Designing a minibinder against RuvA

The target is the Holliday junction branch migration complex subunit RuvA, from Petrotogaceae.

Target sequence: MLKKIRGKIVSIGEENISIEVGPFTLEAFPSFRILKDLETEQEYNFEASFEMSEWNMALYVFKDIDERNVFESLKKVSKIGPKTAARIVRSTDAEAISAMIGSGDISGLSKLPGIGKKTAERIASELKGKFEGIEIKNDLSDAIEALEALGYERFKIMRFLKNNDVSNMPVEEIIKIGLAKLSKK

Starting binder: STIAELRRELDEAIASDPTPKEAIEVLLKIAGYSREVFGLPVNSFQKDYPIMRKLRREKLAAHGLTEDDFEELLRLNEEASALVRRALAR

Co-folded model of the target and the binder:
């Protein structure tokens, strides 16, 4: 029903957030990537899933399509409902979840909230094909990780790398240029 | 402990007046451990929202770490970041 929501975060609780959308204020359950960059009074474009049953309804919100796709895939696994899928996507980055599934990492999957060994084996068995072959090229990973540790947001780092030809530069030079271009000095 | 080892390595690096590459290597070790524990850099948990406190507490408990350990990881990241900035400014 609801696939996207544009709104402003106006309060933050222990399990949820409140999103102001026009004349409405919606209770929503946020993903990991929303929590990473969480600010009140800032407008966001959320990916969303509105889950409704006879007794309950809940609005789940995500930063991007990757998170929503992991959520939807987890929901399709037997014994995993929307609430458990949402807790998983809130506790752990979608890229890490995808890598665990694609590699068949039962131990890693078993550490996810609400997931025991049997359910972890089911996740790996049913979803592995959807996430196999996901590769992250390693030629810029140190620069990205260092810039994140230095306090910059990942999407700004990725835009910086896209907009600047850093191929063949040593990592320290990439970081030096990033510090100059990513900050207001 | 891992945090104590990271503290020793950072303190040794600060004392040695490191090259940019050496400073970045220390920062990456701290960031790597933070990713092992939290799945992201430790400085992402600096915002003190109730949902972030709950998530931080759960991640620390899963790895046998305390709130003091979290505060030390924050200090390590901050000091290593400053070291990198100084090394690159020369």
């Amino acid at each position: 029903m609801l696939k996207k929501i544009r709104g402003k975060i106006v309060s933050i609780g222990e399990e949820n957030i409140s999103i102001e959308v026009g004349p409405f204020t919606l209770e929503a359950f946020p993903s990991f990537r929303i929590l990473k960059d969480l600010e009140t009074e800032q407008e966001y474009n959320f990916e969303a899933s509105f889950e409704m049953s006879e007794w309950n309804m809940a609005l789940y919100v995500f930063k991007d399509i990757d998170e929503r796709n992991v959520f939807e895939s987890l929901k399709k696994v037997s014994k995993i409902g929307p609430k458990t899928a949402a807790r998983i996507v809130r506790s752990t980055d979608a890229e890490a979840i995808s890598a665990m599934i694609g590699s068949g990492d039962i131990s890693g999957l078993s550490k996810l909230p609400g997931i025991g060994k049997k359910t972890a084996e089911r996740i790996a068995s049913e979803l592995k094909g959807k996430f196999e072959g996901i590769e992250i090229k390693n030629d810029l990973s140190d620069a990205i990780e260092a810039l994140e540790a230095l306090g910059y947001e990942r999407f700004k780092i990725m835009r910086f790398l896209k907009n600047n030809d850093v191929s063949n530069m040593p990592v320290e030079e990439i970081i030096k240029i990033g510090l100059a271009k990513l900050s207001k000095k | 402990s891992t945090i104590a080892e990271l503290r020793r390595e950072l303190d040794e690096a600060i004392a040695s007046d490191p090259t940019p590459k050496e400073a970045i290597e220390v920062l990456l070790k701290i960031a790597g451990y933070s990713r092992e524990v939290f799945g992201l850099p430790v400085n992402s948990f600096q915002k003190d929202y109730p949902i972030m406190r709950k998530l931080r507490r759960e991640k620390l408990a899963a790895h046998g770490l305390t709130e003091d350990d979290f505060e030390e990881l924050l200090r390590l990241n901050e000091e290593a970041s400053a070291l990198v900035r100084r090394a690159l400014a020369r």

Every structure and change in binding described here is a computed prediction rather than a measurement.

1. Problem: Relative to the starting design, is the I51M mutant a tighter or a looser binder? Solution: Neither; predicted affinity is about the same. Ile51, in the binder's third helix, makes a backbone hydrogen bond with target Gly13 and rests against Glu14, Glu15, Pro30, Leu35 and Arg90. The longer methionine keeps all this and reaches Asn16, without evident gain. The starting design remains the best design so far.

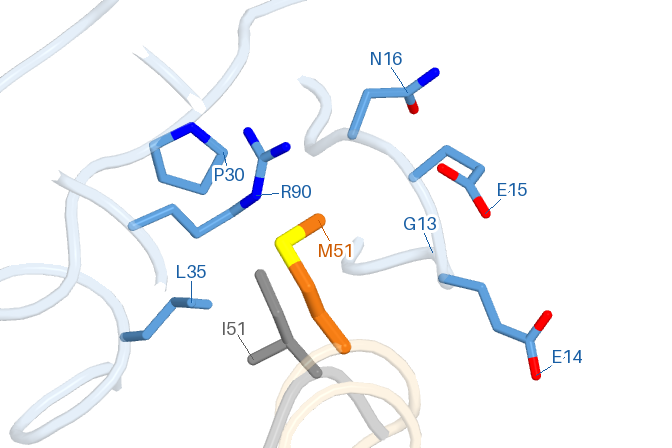
I51M near target Gly13 to Asn16, Pro30, Leu35 and Arg90, with the old side chain gray, the new one orange and the target's residues blue. Here and below, any dashes link polar atoms that lie close in one sampled model; the text goes by what most predictions agree on, which may be fewer bonds.

2. Problem: Would L55S make the binder better? Solution: Probably not; predicted binding looks unchanged. Leu55, one turn further along that helix, lies against target Phe32 and Ser91. The small, polar serine makes no lasting contact, which suggests that the leucine contributes little.

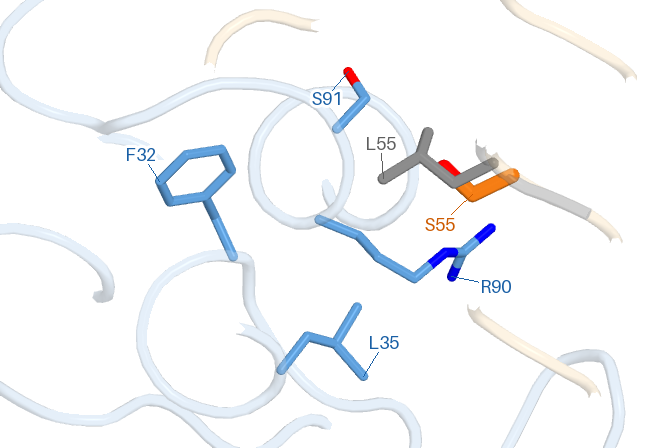
L55S with target Phe32, Leu35, Arg90 and Ser91.

3. Problem: Does L55V make the binder stickier? Solution: No, it is predicted to be about equally sticky. The shorter valine trades target Phe32 for Arg90 and keeps Ser91. Binder Leu40 and Ser44 pick up target Asp93 and Lys36, while binder Lys54 nears the like-charged Arg90. These shifts may cancel.

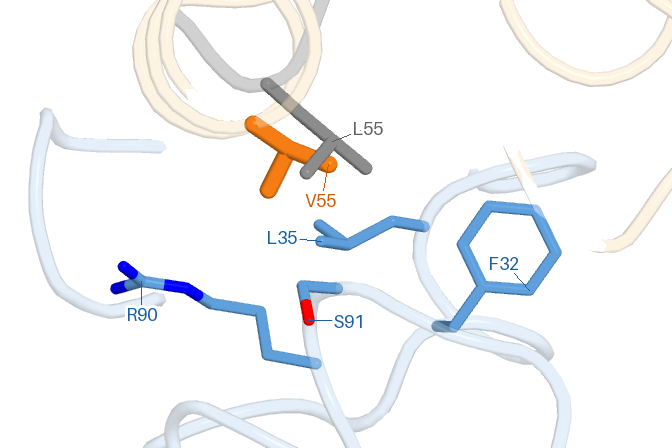
L55V with target Phe32, Leu35, Arg90 and Ser91.

4. Problem: With I51T/V84N/L88F, does the binder become less sticky? Solution: Yes, it is predicted to be less sticky. Thr51 hydrogen-bonds to the target's Glu14 backbone and touches Glu15 and Phe32, but gives up Gly13, Pro30, Leu35 and Arg90. Binder Lys59 also loses its hydrogen bond to target Ser91. In the fourth helix, Asn84 only grazes target Leu150, as valine did, and Phe88 adds Leu179 to leucine's contacts with Glu172, Ile175 and Lys176. Lost packing at 51 is a plausible cause, though no swap is isolated.

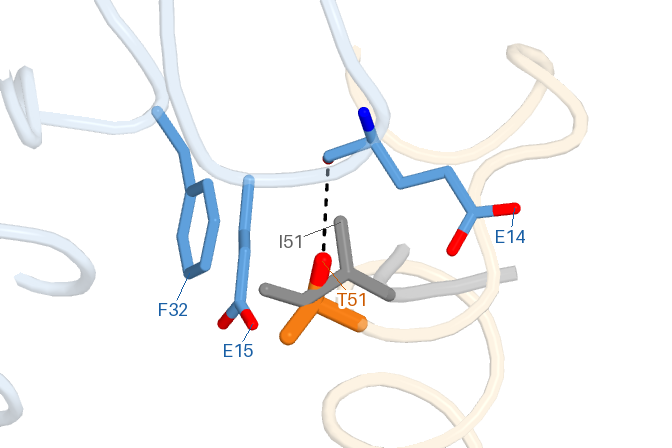
I51T with target Glu14, Glu15 and Phe32, the old binder laid onto the new pose.

5. Problem: Does the K47Y mutant hold onto the target as well as before? Solution: Yes, about as well in the model. Lys47, in the binder's loop between the second and third helices, forms a salt bridge with target Glu39. Tyrosine finds no stable partner, so the bridge seems dispensable, as exposed charge pairs often are.

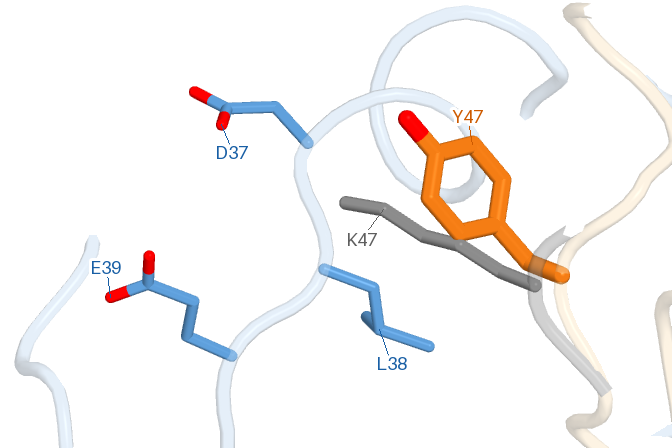
K47Y with target Asp37, Leu38 and Glu39.

6. Problem: Is F38V/L40M/L88K a stronger binder, a weaker binder, or no change? Solution: A far weaker binder is predicted, and the model cannot place it reliably. Beforehand, Phe38 in the binder's second helix brushes target Phe32, and Leu40 in the loop leans on it. Lysine at 88 would bring positive charge near target Lys176 and the nonpolar Ile175. That may be unfavorable, but the other swaps could equally be responsible.

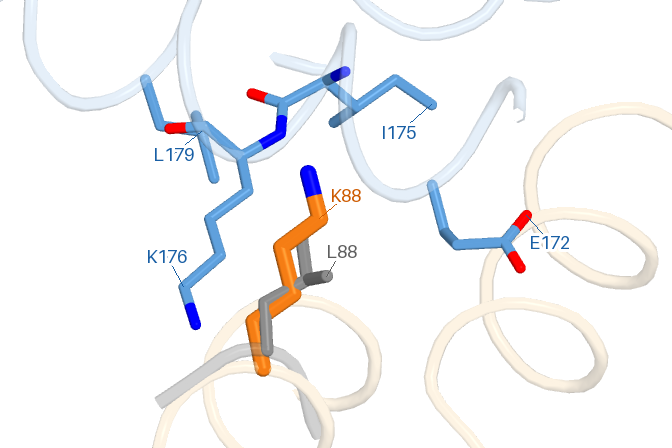
L88K with target Glu172, Ile175, Lys176 and Leu179, the mutant laid onto the earlier design's pose.

7. Problem: Is the I24V mutant a tighter or a looser binder? Solution: Neither; computed affinity roughly matches the starting design. Valine, in the second helix, meets target Glu172 and Ile175 just as isoleucine does, and binder Pro20 now touches Glu172. A slightly smaller nonpolar side chain apparently suffices.

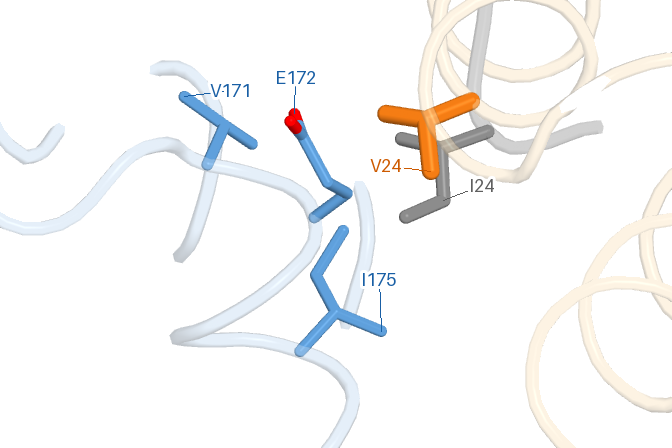
I24V with target Val171, Glu172 and Ile175.

8. Problem: Would P41R improve the binder? Solution: Probably not; modelled binding looks unchanged. Pro41 in the loop sits against target Glu148 and Ala149. Arginine keeps Glu148, trades Ala149 for Gly151 and hydrogen-bonds to the Gly151 backbone. Despite its charge, it forms no salt bridge with Glu148.

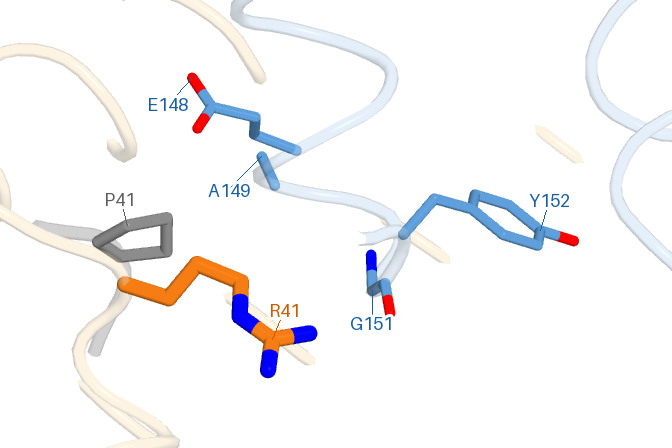
P41R with target Glu148, Ala149, Gly151 and Tyr152.

9. Problem: Does N43S/L55A/L88F make the binder stickier? Solution: No, predicted stickiness is about the same. Loop residue Asn43 only skims target Glu148 to Gly151, and neither Ser43 nor Ala55 keeps a regular contact. Phe88 again reaches target Leu179. Its being tolerated here points toward Thr51 or Asn84 as the trouble in mutant 4.

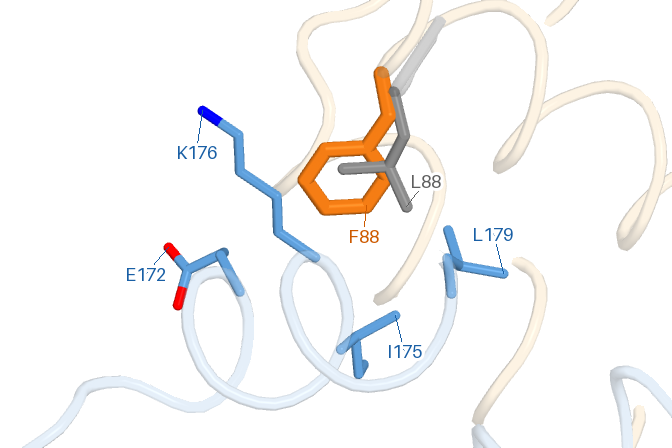
L88F with target Glu172, Ile175, Lys176 and Leu179.

10. Problem: With K54M, does the binder become less sticky? Solution: No, it is expected to be about equally sticky. Lys54 in the third helix forms a salt bridge with target Glu15, whereas the uncharged methionine lies against Glu14. A new bridge between binder Glu58 and target Arg87 may compensate. The starting design is still the best design so far.

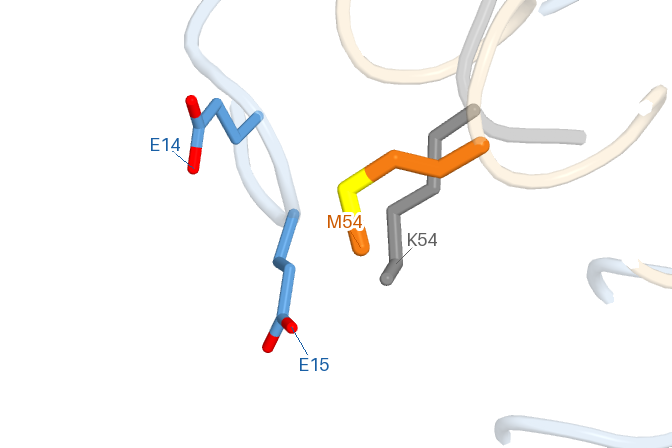
K54M with target Glu14 and Glu15.

11. Problem: Does the L40Q/I51M/K54R mutant hold onto the target as well as before? Solution: Yes, and it is predicted to hold on better. Gln40 keeps leucine's contact with target Phe32, and Arg54 keeps the Glu15 salt bridge. Met51 reaches Asn16 but loses Arg90 and the Gly13 hydrogen bond. Nearby, binder Tyr49 gains packing and a backbone hydrogen bond with target Leu35, so the loop may be better seated. I51M alone was neutral, implying that the gain needs at least one other swap. All three are carried forward in the new best design so far.

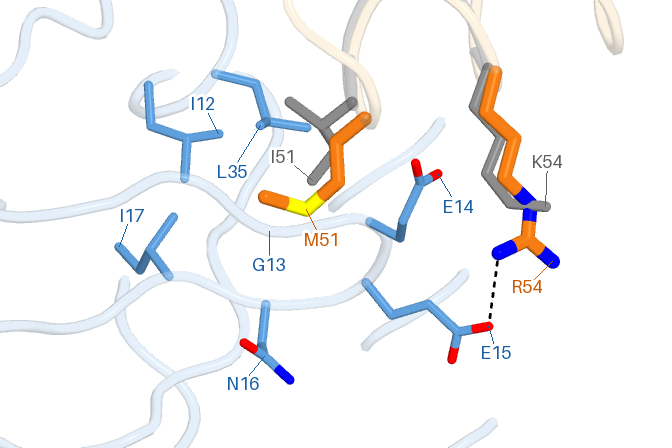
I51M and K54R with target Ile12 to Ile17 and Leu35.

12. Problem: Is R35Y/Q40R/L88E a stronger binder, a weaker binder, or no change? Solution: No change from mutant 11 is predicted. In the second helix, Tyr35 replaces arginine's salt bridge to target Glu148 with hydrogen bonds to Glu148 and Arg154. Arg40 bridges to target Asp93, Glu95 and Glu148, but approaches the positive Arg33 and Arg154. Glu88 touches target Lys176 and Leu179, leaving Glu172 and Ile175, while binder Leu28 and Gly32 lose target Glu145. Gains and losses seem to balance.

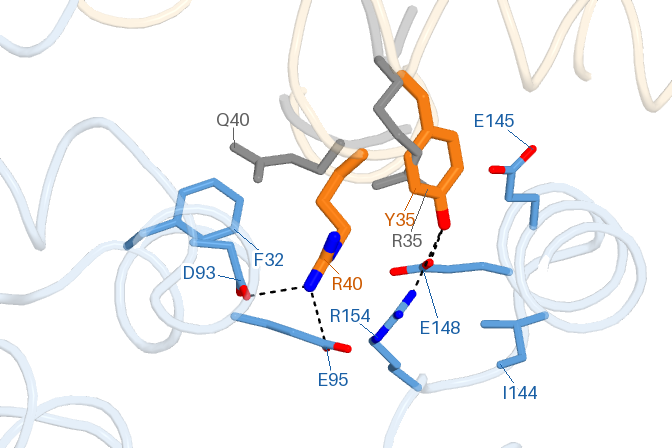
Q40R and R35Y with target Phe32, Asp93, Glu95, Glu145, Glu148 and Arg154.

13. Problem: Relative to the best design so far, is R35F/N43D/L88R a tighter or a looser binder? Solution: Far looser by prediction, with no trustworthy bound structure. Phe35 can neither bridge nor hydrogen-bond to target Glu148, and Asp43 would put negative charge near that glutamate. Arg88, like the earlier lysine, would sit near target Lys176. Any of these could contribute.

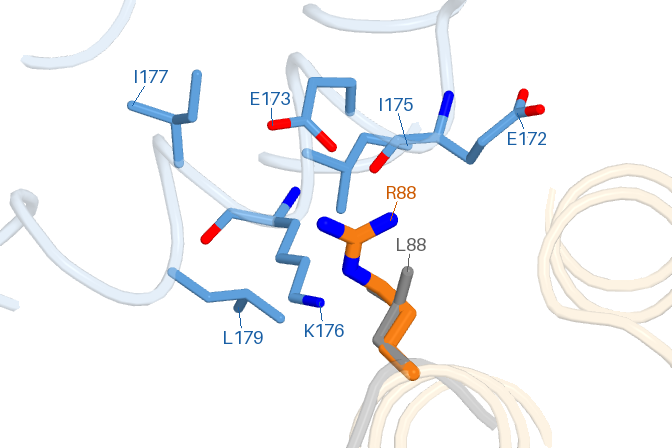
L88R with target Glu172, Ile175, Lys176 and Leu179, the mutant laid onto the earlier design's pose.

14. Problem: Would S44Y make the binder better? Solution: Probably not; predicted binding stays level. Ser44 in the loop scarcely reaches target Phe32 and Lys36. The larger tyrosine presses against both and hydrogen-bonds to Glu148. The contacts do not explain why this brings no gain.

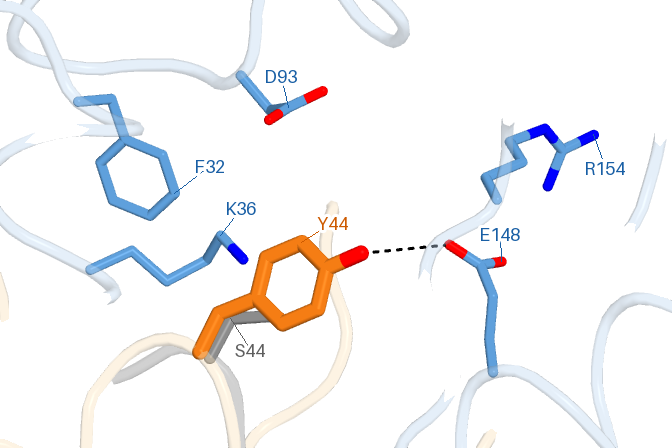
S44Y with target Phe32, Lys36, Asp93, Glu148 and Arg154.

15. Problem: Does Y49H make the binder stickier? Solution: Yes, it is predicted to be stickier than mutant 11. At the end of the loop, histidine keeps tyrosine's contacts with target Ile12, Leu35 and Leu38, including the hydrogen bond to the Leu35 backbone. Binder Pro50 now meets target Ile12 and Gly13, and Met51 regains its backbone bond with Gly13. The smaller ring may let the third helix settle closer. Y49H joins the best design so far.

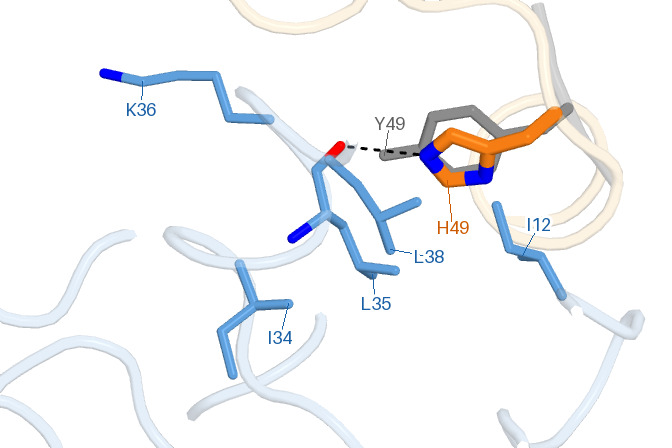
Y49H with target Ile12, Ile34, Leu35, Lys36 and Leu38.

16. Problem: With P41E/F45T/M52F, does the binder become less sticky? Solution: Yes, far less sticky than mutant 15 in the model. Glu41 sets a negative charge beside target Glu148. Thr45, in the loop, loses phenylalanine's contact with target Phe32, and Phe52, in the third helix, gives up methionine's contact with Leu35. Binder Ala31 and Gly32 also lose target Glu145. Repulsion and lost nonpolar packing are both plausible causes, and cannot be separated here.

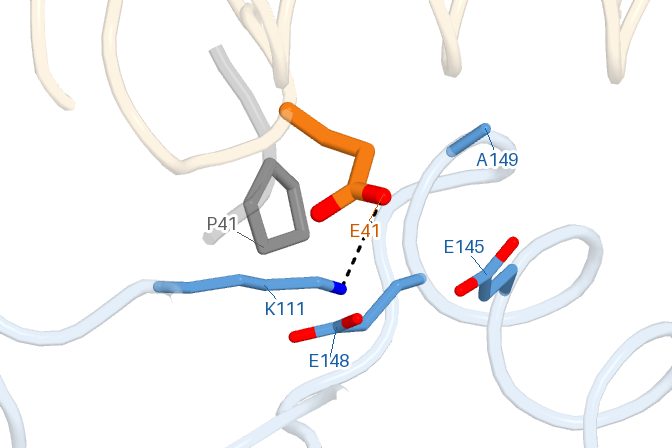
P41E with target Lys111, Glu145, Glu148 and Ala149.

The best design overall is mutant 15, carrying L40Q/Y49H/I51M/K54R. It is predicted to bind far better than the start, with a confidently modelled interface.

Final binder: STIAELRRELDEAIASDPTPKEAIEVLLKIAGYSREVFGQPVNSFQKDHPMMRRLRREKLAAHGLTEDDFEELLRLNEEASALVRRALAR

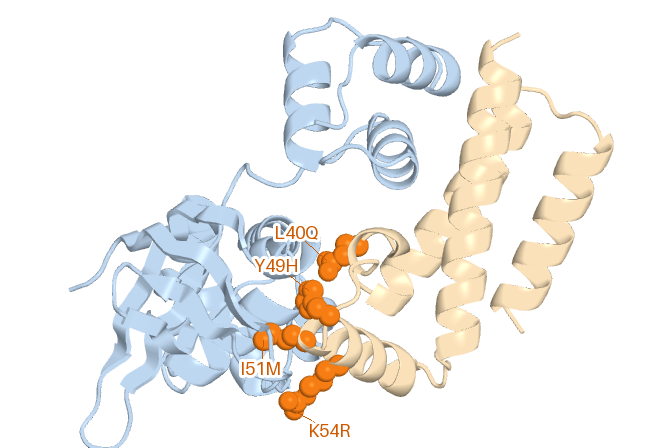
The final complex, with the target pale blue, the binder pale orange and the side chains that differ from the start as orange spheres.

What does this target want? The predictions favor a binder that covers two regions. Around target Ile12 to Asn16 and Phe32 to Leu38, they favor histidine over tyrosine at binder position 49, and methionine or isoleucine at 51 with its backbone near Gly13. Phe45 and Met52 supply nonpolar packing, while Gln40 and Arg54 are favored as part of a group with Met51.

Along target Asp142 to Leu150 and Glu172 to Leu179, the favored design uses nonpolar side chains at binder positions 24, 27, 28, 31, 84 and 88. Arg35 pairs with a target glutamate, and Asn77 and Arg85 hydrogen-bond to the target's backbone, though several of these positions are never varied.

Binder positions 44, 47 and 55 tolerate the swaps tried, and extra contacts alone do not ensure a predicted gain. The predictions argue against positive charge at 88, negative charge at 41 or 43, phenylalanine at 35 or 52, and threonine at 45 or 51. These warnings are tentative, since each comes from mutants with several swaps.